Q: The target is UPF0223 protein Bsph_1378 from Lysinibacillus sphaericus: MEYSYPFSTDWSTEEIVDVVQFFEGIEQAHEKGIKREVMMAKYRRFKEIVPSQAEEKTIFREFEEASGYISYPVVKQTKEAADGTIIKIVPKKNR

The starting antibody Fv, numbered sequentially along each chain, is: VH: EVTLKESGPALVKPTQTLTLTCTFSGFSLSDSTLYLGWIRQPPGKALEWLANIFSIDLKIYNPSLKNRLTISKDTSKNQVVLTMTNMDPVDTATYYCARLSLYDESVWGQGTMVTVSS VL: DIQMTQSPSSLSASVGDRVTITCLASEDISIFLAWYQQKPGKAPKLLIYAASNLASGVPSRFSGSGSGTDYTLTISSLQPEDFATYYCQQLAYHPSTFGGGTKVEIK

Folding the sequences together gives this model.
């Protein structure tokens, strides 16, 4: 699986690694699933780095354009689920 | 054992495009804490970072060279490729690839000397 | 860009001397600083990562310290094989930047 996307150079290397780990979590949720508490921790860290909802929307769109993975359904399910739940997106691919 | 090796032309003419390949083994770029970087060193001068590629194919470029650089990976071949356009004699340098990490040791290739001359 | 000011630019020392090299970062880089040794015609060799961690196979006479903006490489007892150029690198921010180097020469 190969994709790339534009990306701010204002982030520290540590923040870049944490954003990468967040989007690996998004990918896992679309593939084999990810534990709710793990995905929630990744999202909380992502929001510390990207507190603006407008910027978050832009970055999610950019990742979807590059990868084909939609982030918002994963985040929504994660917020709504209890710990111990496996977050997994049922494929409905029209691309 | 982690190893990296740079390959590409030793001589490039001004305005041509340089393509360098880093062939690596002993690690995976699917590890989110590891990334591969390209660094160059002009003869007798300081080291200069060029580009990084992370897991999920996230790419970061030196802002001063961003319009000239392209980095990509081929996971089936354990290779990362750097392309640099519009080469100039000031770009004469030894080019290194390295596996980098904030939390672990870096590992560098031996480097490849690229001369840009008419 | 984060400026790395490395000092001294060169020094002369005898075998057995204690050598200290410093790097000052223009901004806080936490502990994300590496030290390298480089000999002519060779790739940089990692000595220290994350400010103070000794890399595998590096002699214990090498040590690193510092946090924030001030970092130090120390060679406790200089050996003949230690005559080389030394560089620091910050990895905290992009572009990753290097110090200008310190050439350690035999006295």
């Amino acid at each position: 699986m190969e994709y790339s996307y534009p990306f701010s150079t204002d982030w520290s290397t540590e923040e870049i690694v944490d954003v990468v780990q967040f989007f690996e979590g998004i990918e896992q949720a679309h593939e084999k699933g990810i534990k709710r508490e793990v995905m929630m921790a990744k999202y909380r860290r992502f929001k510390e780095i990207v507190p603006s909802q407008a910027e978050e929307k832009t970055i999610f769109r950019e990742f979807e354009e590059a990868s084909g993975y939609i982030s918002y359904p994963v985040v929504k399910q994660t917020k709504e689920a209890a710990d111990g739940t496996i977050i997994k997106i049922v494929p409905k691919k029209n691309r | 054992e982690v190893t990296l090796k740079e390959s590409g032309p030793a001589l490039v003419k001004p305005t041509q495009t340089l393509t360098l390949t880093c062939t690596f083994s002993g690690f995976s770029l699917s590890d989110s804490t590891l990334y591969l970087g390209w660094i160059r060193q002009p003869p007798g001068k300081a080291l200069e970072w060029l580009a990084n590629i992370f897991s999920i194919d996230l790419k970061i470029y030196n802002p001063s060279l961003k319009n000239r650089l392209t980095i990509s990976k081929d996971t089936s071949k354990n290779q990362v490729v750097l392309t640099m356009t519009n080469m100039d004699p000031v770009d004469t340098a030894t080019y290194y690839c390295a596996r980098l990490s904030l939390y672990d040791e870096s590992v560098w290739g031996q480097g490849t000397m690229v001369t840009v001359s008419s | 860009d984060i400026q790395m000011t490395q000092s001294p630019s060169s020094l002369s020392a005898s075998v057995g001397d204690r050598v200290t090299i410093t790097c000052l970062a223009s901004e806080d880089i936490s502990i994300f600083l590496a030290w390298y040794q480089q000999k002519p015609g060779k790739a940089p060799k990692l000595l220290i990562y994350a400010a103070s961690n000794l890399a595998s196979g590096v002699p214990s006479r090498f040590s690193g310290s510092g946090s924030g903006t001030d970092y130090t490489l120390t060679i406790s007892s200089l050996q003949p094989e230690d005559f080389a150029t030394y560089y620091c690198q910050q990895l905290a921010y992009h572009p990753s930047t290097f110090g200008g180097g310190t050439k350690v020469e035999i006295k």

A: All structures and outcomes here come from prediction rather than measurement.

Q: What do heavy-chain S32G, L36V and D57N do?

A: Predicted affinity stays about level, so the starting design remains the template. In CDR-H1, G32 trades a hydrogen bond to target Q21 for a backbone bond to target E24, while position 36 makes no stable contact. In CDR-H2, N57 removes a negative charge near target E2 and bonds to target Y5's backbone.

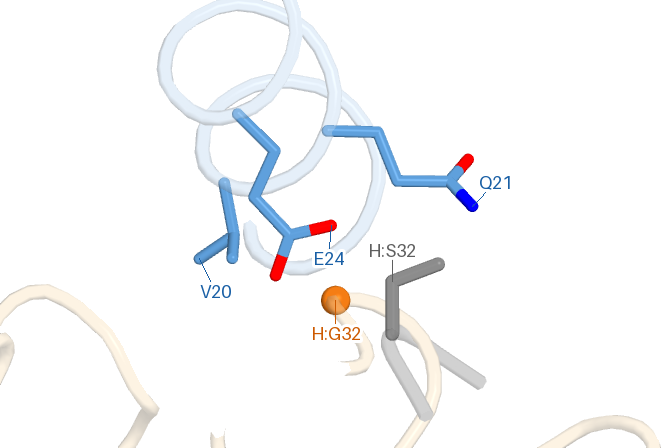
Heavy-chain S32G, old side chain gray and new orange, with target V20, Q21 and E24 in blue. These views use one predicted model apiece and draw its polar contacts as dashes; the text goes by what most predictions agree on, which may be fewer bonds.

Q: And heavy-chain D57N with light-chain F32Y and A92S?

A: Predicted affinity increases greatly, making this the template. N57 gives up packing against target Y3 but avoids aspartate's likely repulsion with target E2. Y32 in CDR-L1 still lies against target E14, and S92 in CDR-L3 keeps its backbone bonds to target T13. Charge relief may help, but the previous step includes it without benefit, so no swap earns sole credit.

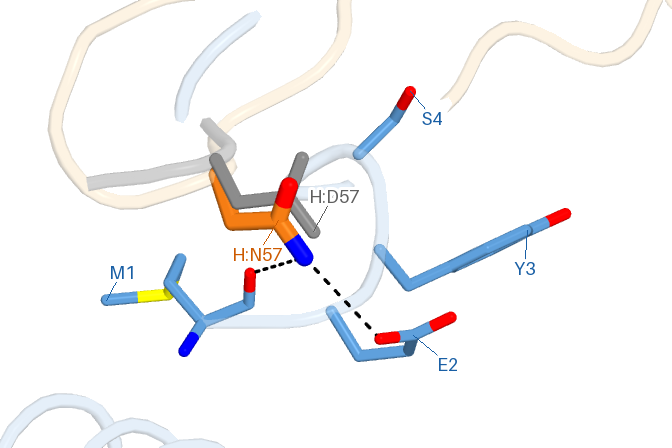
Heavy-chain D57N with target M1, E2, Y3 and S4.

Q: What about heavy-chain I56Y?

A: The modelled interaction gets much weaker. This CDR-H2 isoleucine rests against target V20 and F23. Tyrosine loses F23 and reaches target E24 and E27, hydrogen-bonding to the latter. Compact hydrophobic packing seems to suit this helix better.

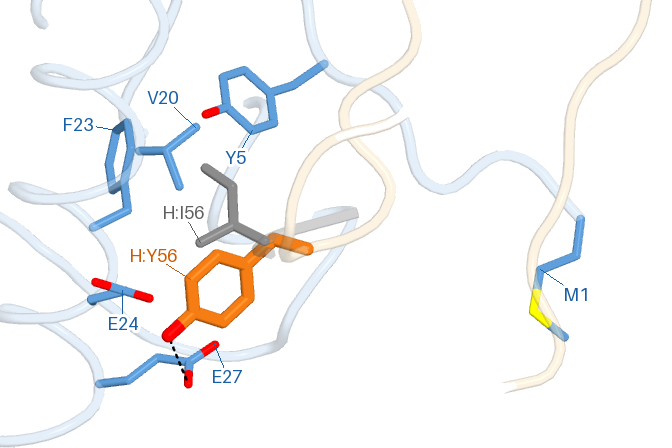
Heavy-chain I56Y with target V20, F23, E24 and E27.

Q: How does heavy-chain S32G fare with light-chain Y32F and S92G?

A: It is computed to be very unfavorable. In the template, heavy-chain S32 bonds to target Q21 and E24, while the light-chain pair holds target E14 and T13. The new pose is too uncertain to show what replaces those contacts.

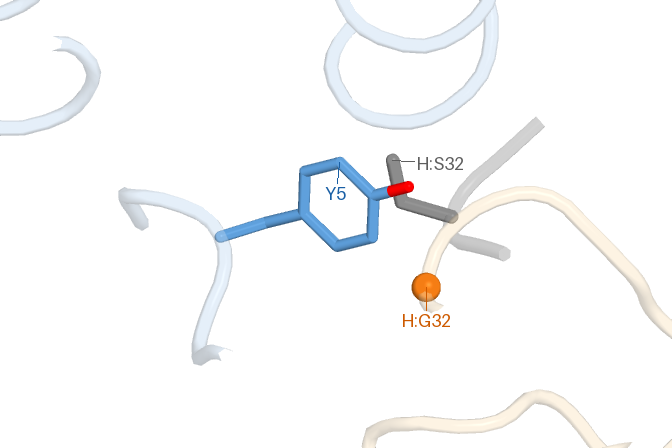
Heavy-chain S32G with target Y5, the old binder overlaid on the new pose.

Q: What follows from heavy-chain F54Y, I56P and N57F?

A: Expected affinity hardly changes, and the template stays. The pose shifts: Y54 trades target V20 for T13 and V17, and P56 loses isoleucine's packing. F57 reaches target F7, F23 and F63, perhaps taking over that hydrophobic role.

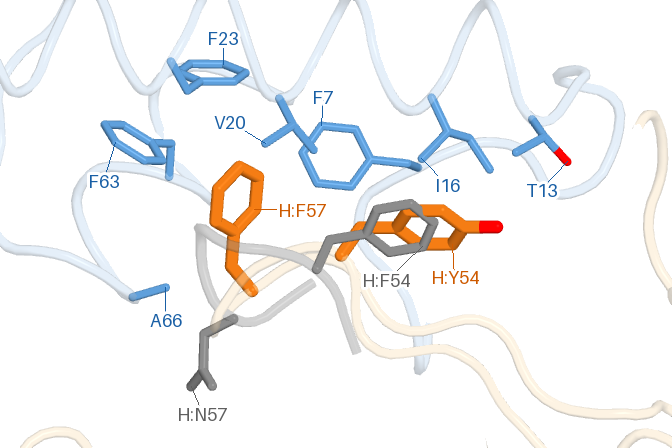
Heavy-chain F54Y and N57F with target F7, T13, I16, V20, F23 and F63.

Q: And heavy-chain S32G with light-chain S30N and Y32F?

A: Predicted affinity decreases. G32 loses target Q21, N30 only grazes target E14, and F32 still packs against that glutamate. These contacts don't single out a cause.

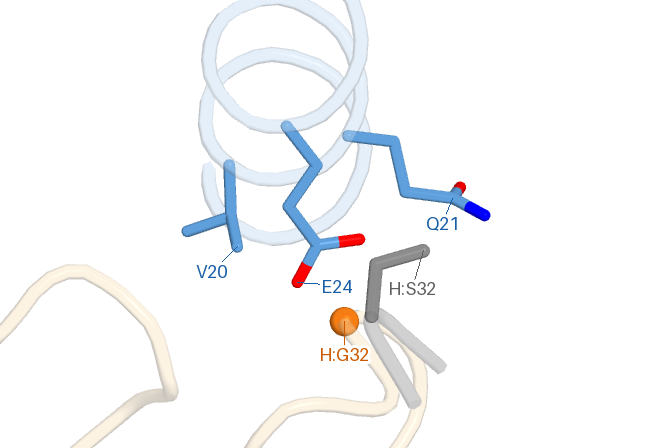
Heavy-chain S32G with target V20, Q21 and E24.

Q: What does light-chain Y93R do?

A: It is expected to enhance affinity and joins the template. This CDR-L3 arginine keeps the contact with target S12 and adds a hydrogen bond to target D10's backbone, while light-chain H94 gains one to target T13. Positive charge plausibly suits this acidic region too.

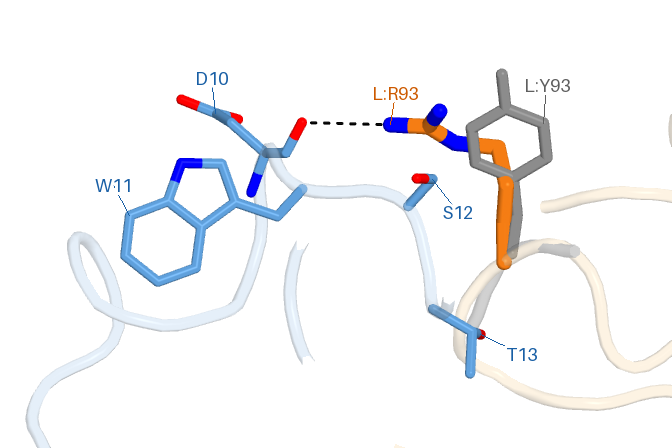
Light-chain Y93R with target D10, W11, S12 and T13.

Q: What about heavy-chain I56Y with light-chain R93K and H94L?

A: This design is far less likely to bind, by the model, and has no reliable pose. The swaps replace residues that pack against target V20 and F23 and bond to target D10 and T13. I56Y is unfavorable alone, so the light-chain swaps can't be judged separately.

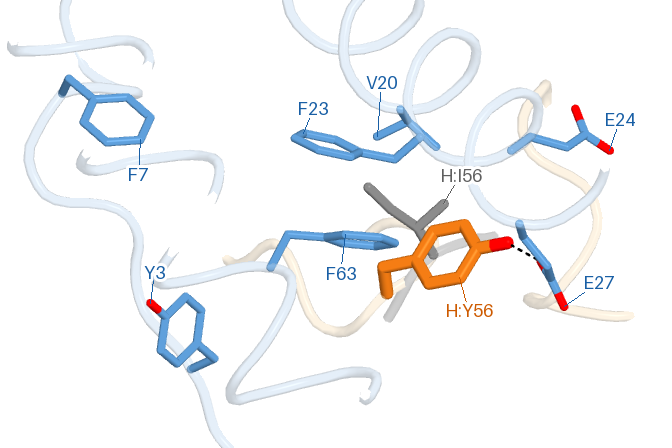
Heavy-chain I56Y with target Y3, F7, V20, F23 and F63.

Q: How about heavy-chain S32G and Y35W with light-chain S96L?

A: The modelled interaction gets stronger, and all three enter the template. In CDR-H1, the larger W35 extends its packing from target T13 to V17, while G32 loses target Q21 and holds E24 through its own backbone. L96 in CDR-L3 brushes target T13. Their contributions aren't separated.

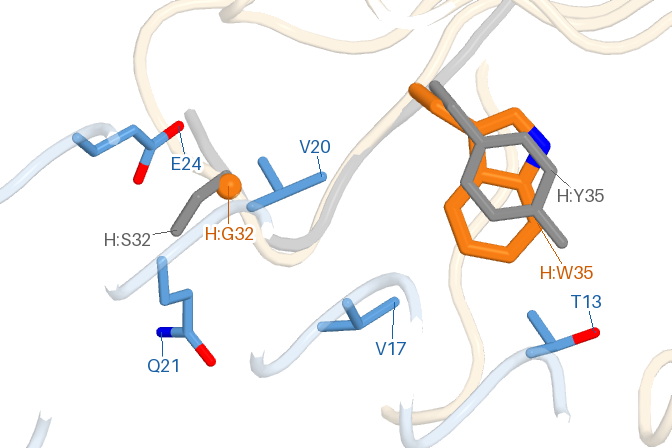
Heavy-chain S32G and Y35W with target T13, V17, Q21 and E24.

Q: And heavy-chain S106P?

A: It is computed to be roughly neutral and isn't kept. Neither residue at this CDR-H3 position makes lasting contact with the target.

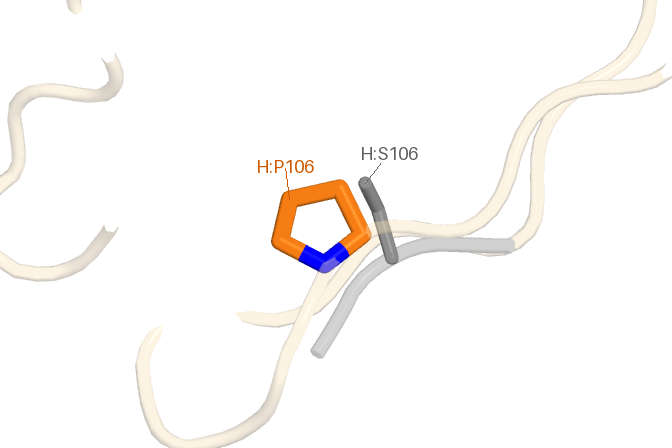
Heavy-chain S106P, with no target residue near enough to draw.

Q: What comes of heavy-chain T33L, I56W and K59L?

A: This step is expected to reduce affinity. L33 packs against target Q21 and L59 adds a backbone bond to target S4, but W56 exchanges target F7, V20 and E24 for Y5 and A66. Heavy-chain W35, F54 and I60 also lose helix contacts, suggesting that extra bulk disturbs the fit.

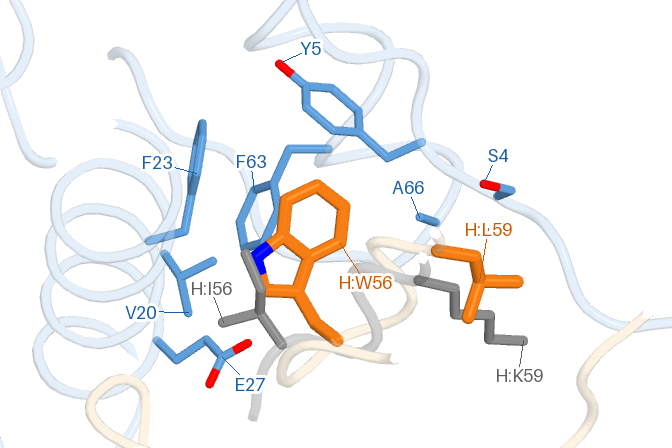
Heavy-chain I56W and K59L with target S4, Y5, F23, F63 and A66.

Q: What does heavy-chain W35L do?

A: Predicted affinity is about the same, and W35 stays. Leucine only skims target T13 and V17, but heavy-chain T33 now packs against that valine, possibly compensating.

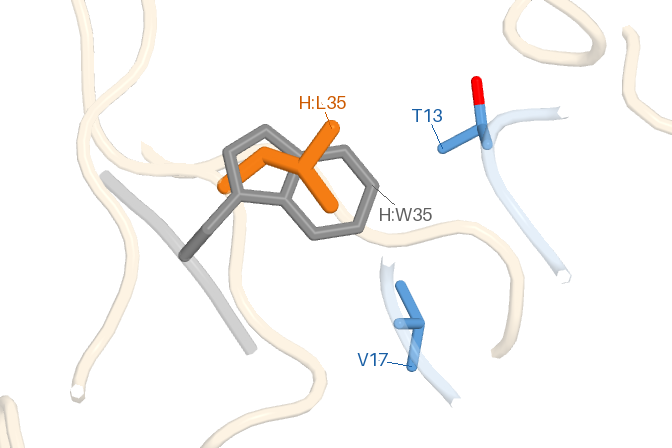
Heavy-chain W35L with target T13 and V17.

Q: And heavy-chain G32S and W35F with light-chain R93S?

A: The modelled interaction weakens. S32 regains target Q21, but F35 loses target V17, and the short S93 loses target D10 and S12. Since position 35 tolerates leucine, arginine's removal is a plausible, unisolated cause.

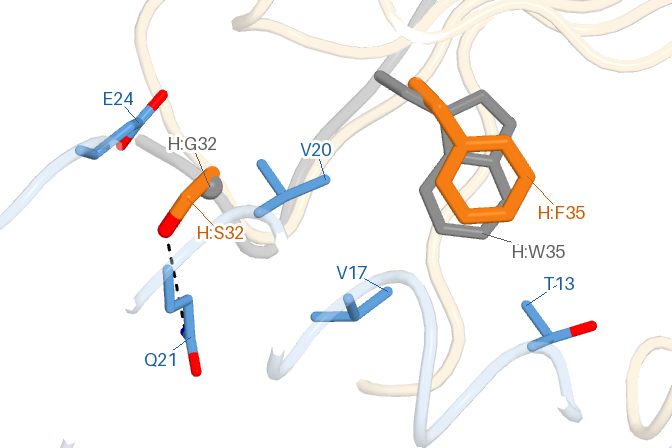
Heavy-chain G32S and W35F with target T13, V17, Q21 and E24.

Q: What about heavy-chain G32S and T33V with light-chain S92G?

A: The combination is computed to be unfavorable. S32 adds contacts with target V20 and Q21, V33 remains peripheral, and G92 preserves the bonds to target T13. However, heavy-chain D31 now approaches target E24, and repulsion may outweigh the gains.

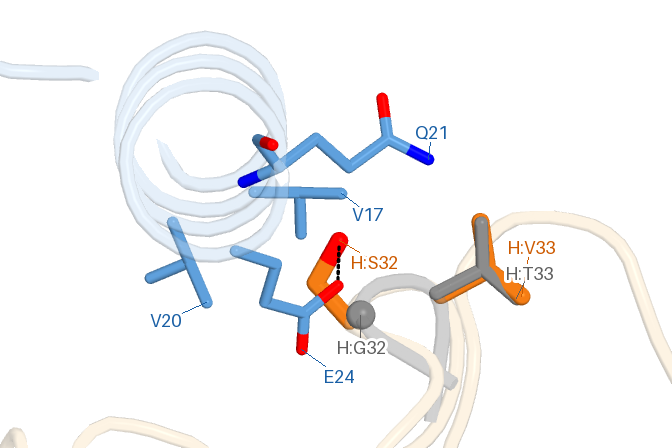
Heavy-chain G32S and T33V with target V17, V20, Q21 and E24.

Q: How do heavy-chain L58W, K59V and Y61R fare?

A: Modelled affinity barely moves, leaving the template unchanged. In CDR-H2, W58 leaves target F7 for Y3, W11, V19 and V20, V59 moves from target S4 to E2, and R61 forms a salt bridge with that glutamate. Light-chain Y32 loses its hydrogen bond to target E14, perhaps offsetting these additions.

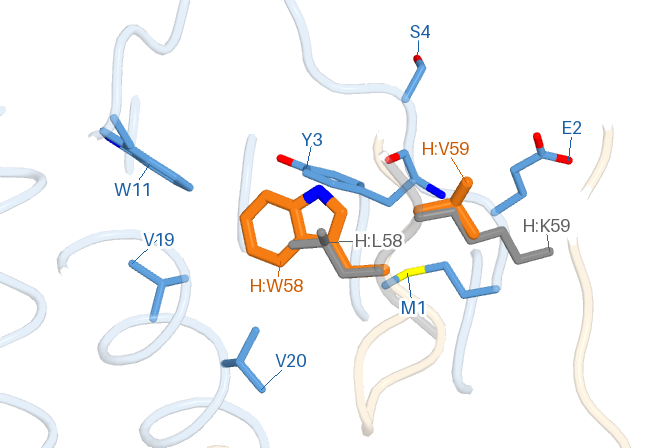
Heavy-chain L58W and K59V with target E2, Y3, S4, W11, V19 and V20.

Q: And heavy-chain K59R?

A: Predicted affinity holds steady, so lysine stays. Both residues lie against target S4, and the added hydrogen bonds use arginine's backbone rather than its charged tip.

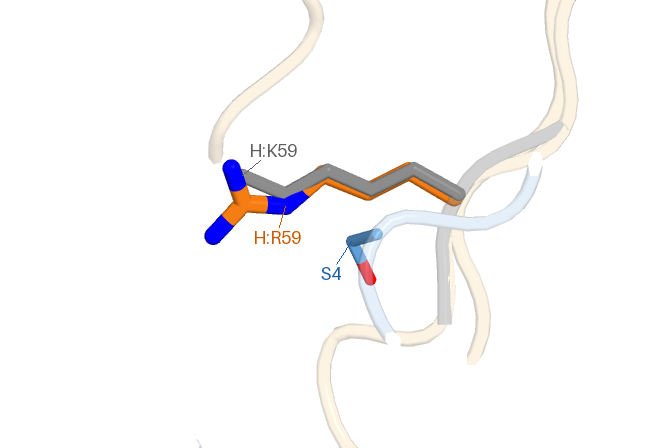
Heavy-chain K59R with target S4.

Q: What does heavy-chain G32Y do?

A: Binding becomes less likely, by the model. Tyrosine packs against target Q21 but forfeits the backbone bond to target E24, possibly because its ring keeps the loop from approaching closely.

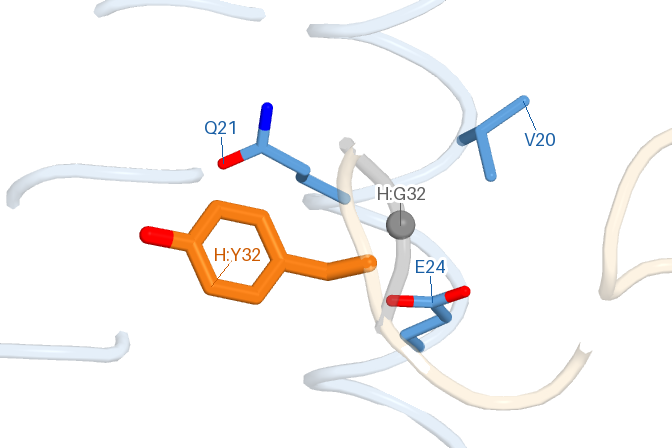
Heavy-chain G32Y with target V20, Q21 and E24.

Q: And light-chain Y32F?

A: Predicted affinity decreases sharply. Tyrosine both packs against and hydrogen-bonds to target E14, whereas phenylalanine lies by target V38 and K42 in a different pose. Only the hydroxyl is removed, suggesting it helps anchor the antibody's orientation.

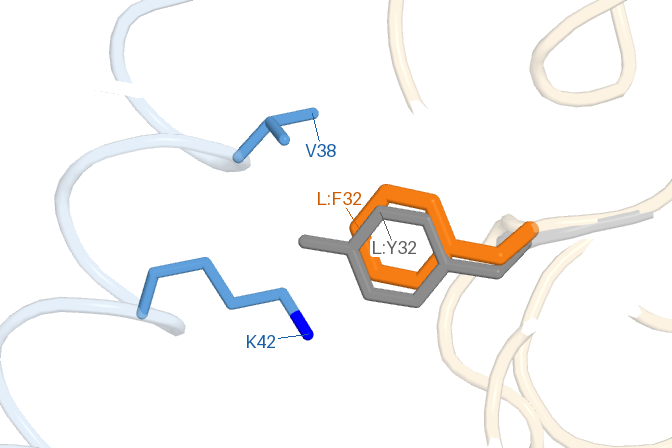
Light-chain Y32F with target V38 and K42, the old binder overlaid on the new pose.

Q: Which design comes out best overall?

A: The template carrying heavy-chain S32G, Y35W and D57N with light-chain F32Y, A92S, Y93R and S96L. Its interface is confidently modelled, and its predicted affinity is far above the start: VH: EVTLKESGPALVKPTQTLTLTCTFSGFSLSDGTLWLGWIRQPPGKALEWLANIFSINLKIYNPSLKNRLTISKDTSKNQVVLTMTNMDPVDTATYYCARLSLYDESVWGQGTMVTVSS VL: DIQMTQSPSSLSASVGDRVTITCLASEDISIYLAWYQQKPGKAPKLLIYAASNLASGVPSRFSGSGSGTDYTLTISSLQPEDFATYYCQQLSRHPLTFGGGTKVEIK

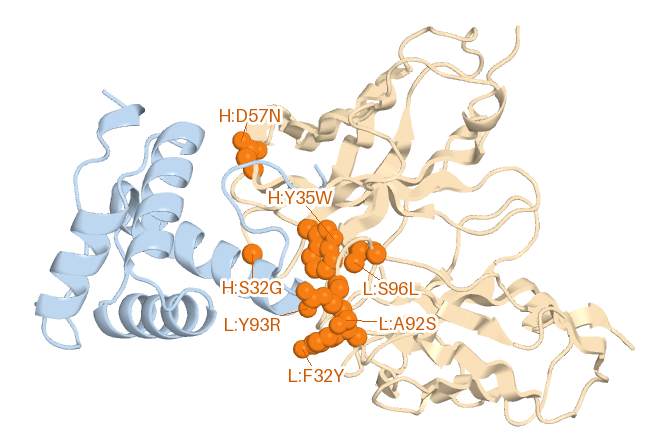
The final complex, target pale blue and binder pale orange, with side chains changed from the start as orange spheres.

Q: What does this target want from a binder?

A: The predictions favor polar recognition around target D10 to E14: light-chain tyrosine at 32 for E14, arginine at 93 for D10's backbone, and hydrogen bonds to target T13 from light-chain H94 and the backbone at 91 and 92.

They also favor hydrophobic heavy-chain packing, with compact I56 against target F7, V20, F23 and F63, F54 against target I16 and V20, and tryptophan or leucine at 35. Heavy-chain 32 appears best kept small, and 57 perhaps uncharged.

They disfavor removing the light-chain Y32 hydroxyl, placing bulky aromatics at heavy-chain 32 or 56, and possibly bringing acidic residues near target E2 or E24. Extra contacts alone don't reliably raise predicted affinity.